A nanobody against a Staphylococcus pentapeptide repeat protein

The nanobody covered a patch of strands and adjoining loops on a pentapeptide repeat-containing protein from Staphylococcus, where hydrophobic side chains lay among polar and charged ones.

Target sequence: MTSKADLSLSVFTNEHYKSIKYTNSTFRNAMYDDLEINKSYFKNCDFSEGIFKNVHTVSNTKLINCDFSSSIFVNINFFKTLMSKVNYSVTTFDDSQFNALTIEQTSFKDCSLRNVTFNDVVLKKVVFEKCGIRFM

Starting nanobody: QVQLQESGGGLVQAGGSLRLSCAASGNTSGLKPMGWYRQAPGKEREFVAAINILGNTIYADSVKGRFTISRDNAKNTVYLQMNSLKPEDTAVYYCASIGTGYWGQGTQVTVSS

Predicted starting complex, target first:
Amino acid sequence: MTSKADLSLSVFTNEHYKSIKYTNSTFRNAMYDDLEINKSYFKNCDFSEGIFKNVHTVSNTKLINCDFSSSIFVNINFFKTLMSKVNYSVTTFDDSQFNALTIEQTSFKDCSLRNVTFNDVVLKKVVFEKCGIRFM
Amino acid sequence: QVQLQESGGGLVQAGGSLRLSCAASGNTSGLKPMGWYRQAPGKEREFVAAINILGNTIYADSVKGRFTISRDNAKNTVYLQMNSLKPEDTAVYYCASIGTGYWGQGTQVTVSS
Repeated sequence: MTSKADLSLSVFTNEHYKSIKYTNSTFRNAMYDDLEINKSYFKNCDFSEGIFKNVHTVSNTKLINCDFSSSIFVNINFFKTLMSKVNYSVTTFDDSQFNALTIEQTSFKDCSLRNVTFNDVVLKKVVFEKCGIRFM
Repeated sequence: QVQLQESGGGLVQAGGSLRLSCAASGNTSGLKPMGWYRQAPGKEREFVAAINILGNTIYADSVKGRFTISRDNAKNTVYLQMNSLKPEDTAVYYCASIGTGYWGQGTQVTVSS
């Protein structure tokens, strides 16, 4: 388990991460391309202002009290991922999917969602506010 | 406040090249990653390329290998070199300061067959 790490401006490409754990860490302005994240745990992490392309979270990954505000997501698949107290304010999602997962106590404020699918998703105390939503 | 001004669009034959520029002005301290988006007639806006302050880049799969994004931090300017252009690249191209909500007015690129 890694705590209080500063991974700002990092570039992560072509990796399959399994059972990685970060708490109270920052990934501000990081860039991600072609990643699979499996059975991993992120709590109190700052992922703000990031660029995420072709990132897939799979099986039992947890995002707890994480900040993704002001980020861009292109071709992202969240699969069987718990999202609790996540901030998606001022985000852009293009060609992305939320599949078979639970989202709770999470906000999507001032978001642009283009060609985004929510399939088999449980929403508890989720707020969508001032979002542009497009299915094509 | 940041202002973004695109330039360099135009009409080009398939297989040709264009270079777009995006000049940023105003309060550019701590500039975020910059990017290019495009919107074709009747379609939604789509991601093209992005570059961070360190010069690392990400491209949409449809343009990878043909387009190159670059930046000149001293001039607060981002460039998009577009090579091997295809009719499907026809669109209005927008520059953006990622994460801030600032967009340029767009510049038209038209690729004829």

All structures and outcomes here came from computation, and none was measured. Residues were numbered sequentially along each chain, not by an antibody scheme. Each mutant was built on and compared with the current lead, initially the starting design.

The first mutant, with Ile58 to Leu and Tyr59 to Phe in CDR2, was seemingly a weaker binder when modelled. Ile58 had rested on the target's Met31, Tyr32, Asp33 and Lys53, and Tyr59 had formed a backbone hydrogen bond to Lys53. The mutant could not be placed reliably. Phenylalanine keeps the same backbone, so leucine's different branching was a plausible but untested cause.

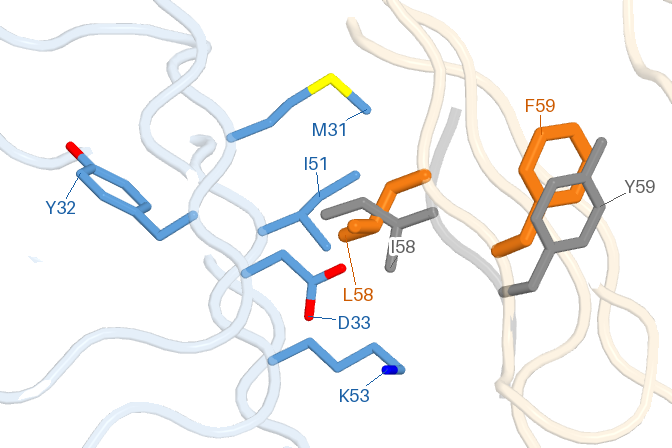
Ile58 to Leu and Tyr59 to Phe near target Met31, Asp33 and Lys53, with old side chains gray, new ones orange and target residues blue. Each close-up shows one of several predicted models, with close polar atoms joined by dashes; the text follows the consensus of the predictions, so the two can differ.

Thr57 to Asn with Ile58 to Asp was predicted to weaken binding. Thr57 had only grazed the target's Met31, and the new pose was uncertain. Aspartate would put a negative charge near the target's Asp33 and remove hydrophobic cover from Met31, though its effect was not isolated.

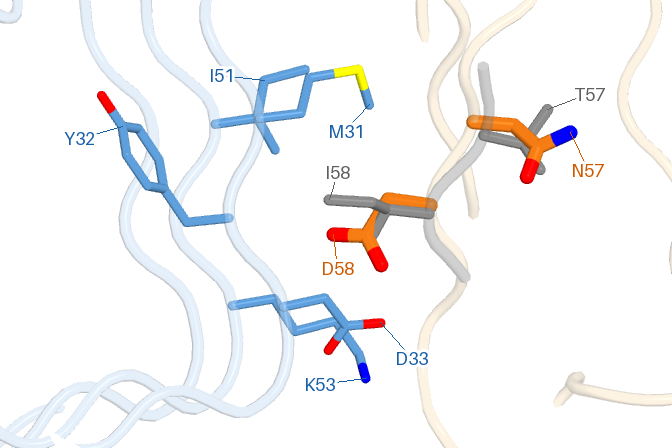
Thr57 to Asn and Ile58 to Asp, overlaid on the earlier pose, near target Met31, Asp33 and Lys53.

Ala50 to Leu with Leu54 to Phe, also in CDR2, amounted to a predicted downgrade. Ala50 had just reached the target's Met31 and Ile51, while Leu54 lay against its Leu9. No dependable pose emerged, and either larger side chain might have crowded the interface.

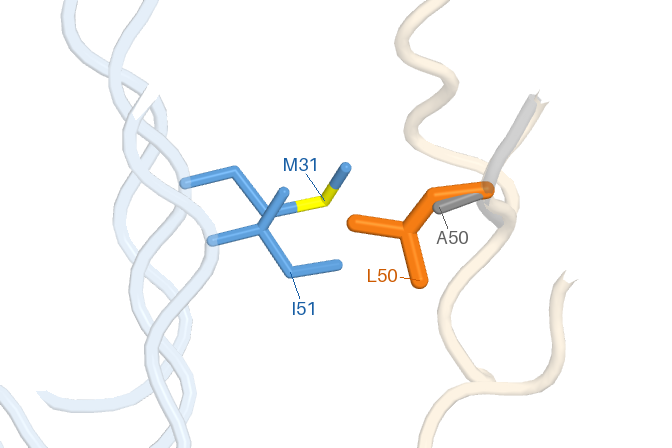
Ala50 to Leu, overlaid on the earlier pose, near target Met31 and Ile51.

The Leu54 to Tyr variant appeared to bind more weakly in the model. With no settled pose, its contacts were unknown, but the target's Leu9 may have suited an aliphatic partner better than a broad ring bearing a hydroxyl.

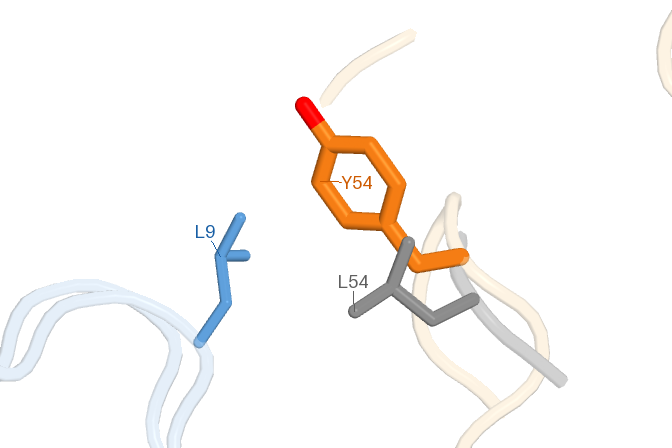
Leu54 to Tyr near target Leu9.

Asn52 to Trp, in CDR2, lowered the predicted binding. The small, polar asparagine had sat against the target's Met31. The tryptophan mutant had no clear placement, perhaps because its double ring needed too much room.

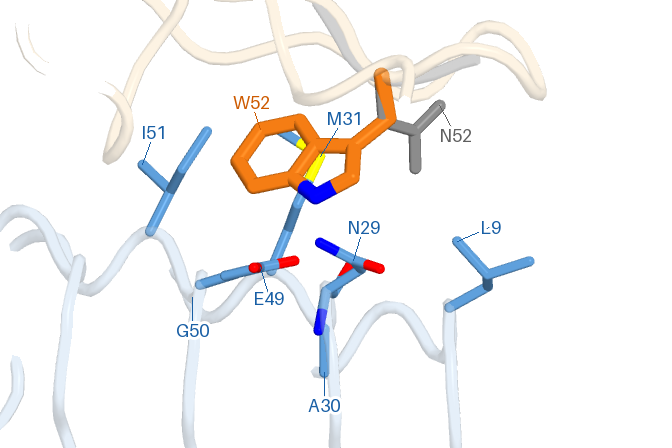
Asn52 to Trp, overlaid on the earlier pose, near target Leu9, Asn29 and Met31.

Ala50 to Met with Asn52 to Ile counted as a step down in computed binding. Both added hydrophobic bulk near the target's Met31, yet the complex became uncertain. Shape, or the lost amide, may have mattered more than added greasy surface.

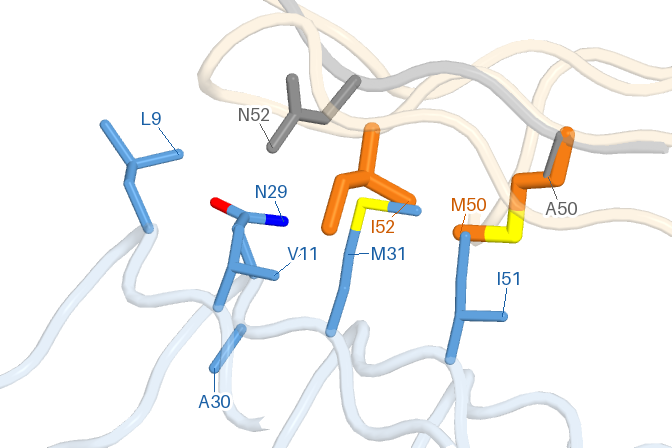
Ala50 to Met and Asn52 to Ile, overlaid on the earlier pose, near target Met31 and Ile51.

The mutant with Asn56 to Gly in CDR2 and Gly99 to Asp in CDR3 was modelled as a weaker binder. Asn56 had leaned on the target's Val11, and Gly99 had skimmed its Ser70 and Val90. The pose was unresolved. Removing the side chain at Val11 or adding charge at a close approach could each have been costly.

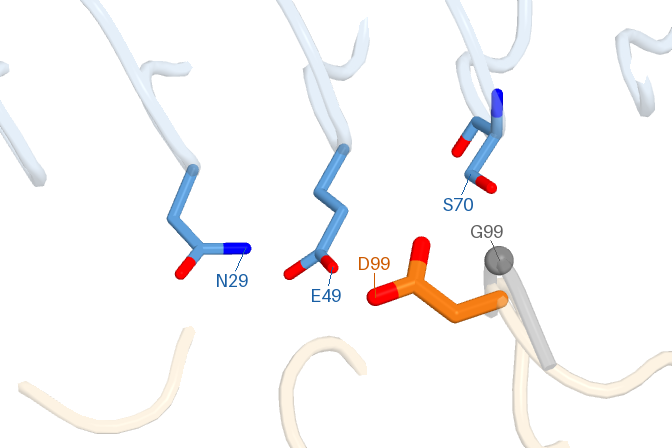
Gly99 to Asp near target Asn29, Glu49 and Ser70.

Leu54 to Tyr with Ile58 to Gln was expected to weaken binding, and gave no trustworthy pose. Glutamine offered the target's Met31 a more polar neighbor, but the tyrosine had already fared poorly alone, so little could be learned about position 58.

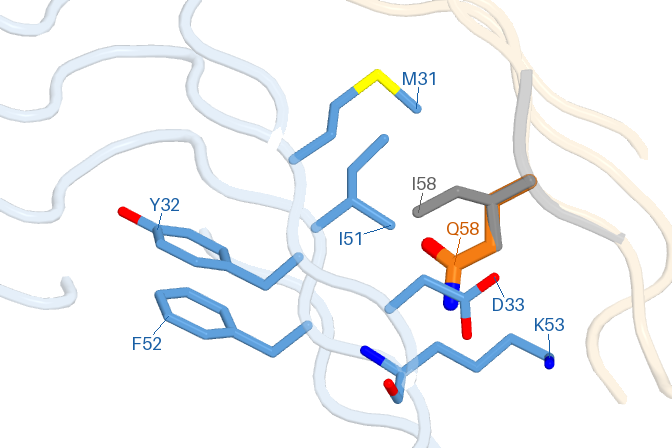
Ile58 to Gln, overlaid on the earlier pose, near target Met31, Asp33 and Lys53.

Pro33 to Thr in CDR1 with Asn52 to Tyr came out as a computed downgrade. Pro33 had made only glancing contact with the target's Asn29, Glu49 and Ile51. The mutant's position was doubtful. Another large ring at 52 was a possible cause, although threonine was never tested alone.

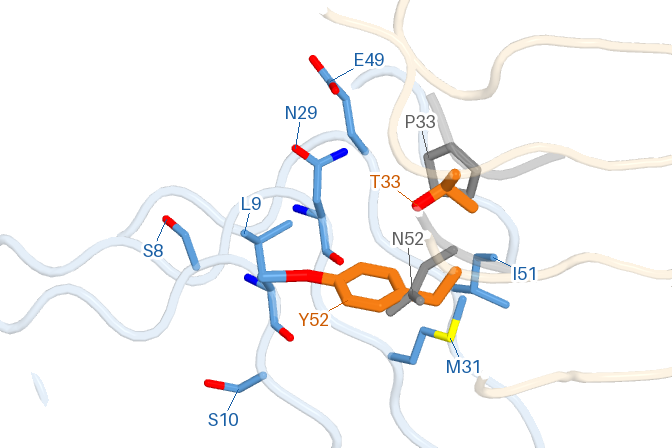
Pro33 to Thr and Asn52 to Tyr near target Leu9, Asn29, Met31 and Ile51.

The Pro33 to Ile variant, modelled with the target, was seemingly a far stronger binder. Isoleucine settled against the target's Asn29 and Met31, probably filling space that proline's compact ring had left open. The binder's Lys32 now touched Asn29 as well, and its Lys64 gained a salt bridge to the target's Asp34. This mutant became the current lead.

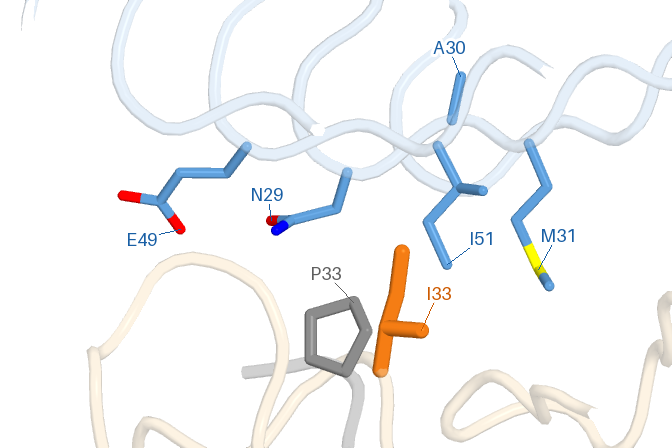
Pro33 to Ile near target Asn29, Met31 and Ile51.

Asn52 to Phe was predicted to weaken binding greatly. In the current lead, Asn52 hydrogen-bonded to the backbone of the target's Leu9 and touched Met31. Phenylalanine could not make that bond, and no firm pose was found. Like the other replacements here, it suggested a site suited to a small amide.

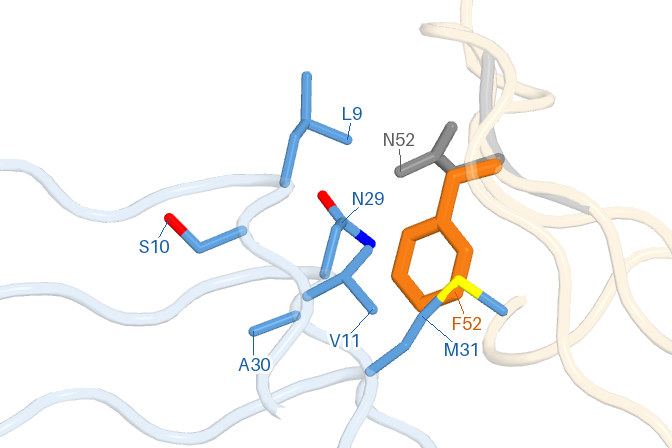
Asn52 to Phe, overlaid on the earlier pose, near target Leu9 and Met31.

Lys32 to Asn with Ile33 to Phe was a large downgrade in predicted binding. Both original residues had touched the target's Asn29, with Ile33 also meeting Met31, and the mutant lacked a credible pose. The ring may have overfilled the space, or the long, charged lysine may have been missed.

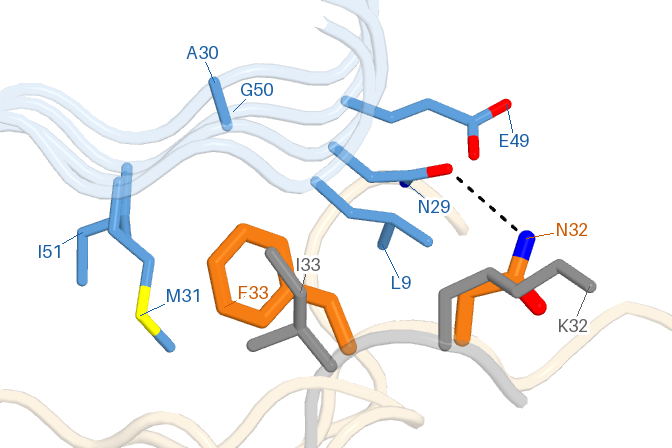
Lys32 to Asn and Ile33 to Phe near target Asn29, Met31 and Glu49.

The mutant with Ala50 to Val and, in CDR3, Ile98 to Val appeared a stronger binder in the model. Val50 pressed against the target's Ile51, which alanine had hardly reached, and Val98 kept the contact with its Ile72. Valine may have filled a gap too small for leucine or methionine, although neither replacement could be credited alone. The binder's Lys64 lost its salt bridges to the target's Asp33 and Asp34, suggesting they were dispensable. Both valines were carried into the current lead.

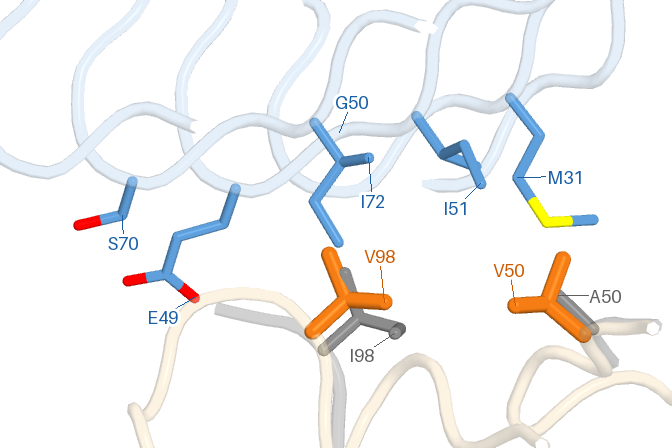
Ala50 to Val and Ile98 to Val near target Ile51 and Ile72.

Thr57 to Ser left predicted binding about the same. Both side chains only brushed the target's Met31, so the methyl group probably contributed little. Threonine stayed.

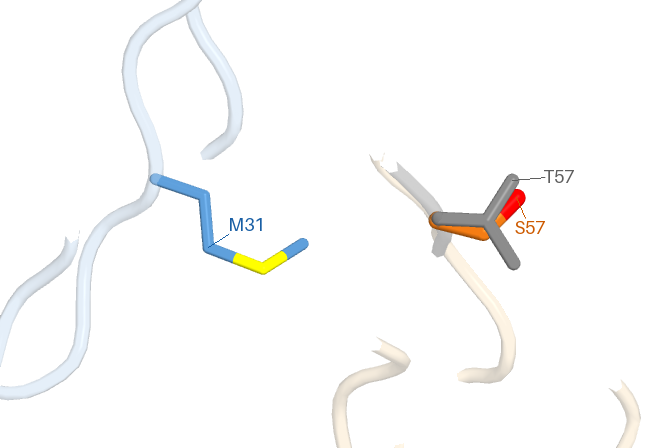
Thr57 to Ser near target Met31.

Asn56 to His with Thr100 to Gly in CDR3 registered as an upgrade in computed binding. Histidine kept the contact with the target's Val11, perhaps offering it a broader face. Gly100 lightly met the target's Ser70, whereas threonine had had no consistent partner. Elsewhere, the binder's Ile33 reached Ile51, its Tyr37 hydrogen-bonded to Asp94, and its Lys64 no longer sat near the like-charged Lys53, although its Glu44 came close to the like-charged Asp95. These shifts suggested a small reseating that could not be assigned to either replacement. Both were kept.

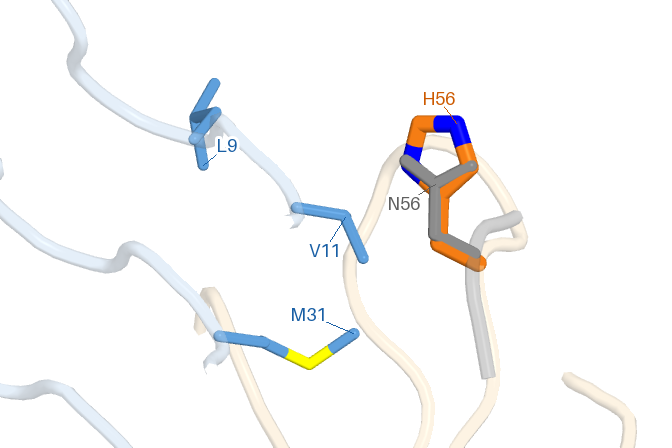
Asn56 to His near target Leu9, Val11 and Met31.

That mutant was the best overall, combining Pro33 to Ile, Ala50 to Val, Asn56 to His, Ile98 to Val and Thr100 to Gly. It was predicted to bind far better than the start, with a confidently modelled interface.

Final nanobody: QVQLQESGGGLVQAGGSLRLSCAASGNTSGLKIMGWYRQAPGKEREFVAVINILGHTIYADSVKGRFTISRDNAKNTVYLQMNSLKPEDTAVYYCASVGGGYWGQGTQVTVSS

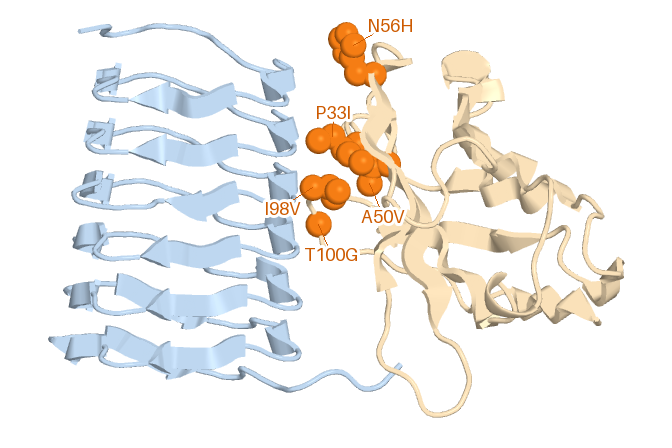
The final complex, with the target pale blue, the binder pale orange and side chains differing from the start as orange spheres.

The predictions favored medium-sized, branched hydrophobic residues over the target's Met31, Ile51 and Ile72, supplied by the binder's Ile33, Val50, Ile58 and Val98. Toward the target's Leu9 and Val11, they favored a small amide at 52, leucine at 54 and, less certainly, histidine at 56. The untested framework added aromatic contacts through Tyr37, Phe47 and Trp103, and salt bridges from Glu44 and Arg45 to the target's Arg114 and Asp94, respectively. The clearest things to avoid were large rings at binder positions 52 and 54. On evidence from paired replacements only, the predictions also disfavored phenylalanine at 33, longer side chains at 50, aspartate at 99 and giving up isoleucine at 58.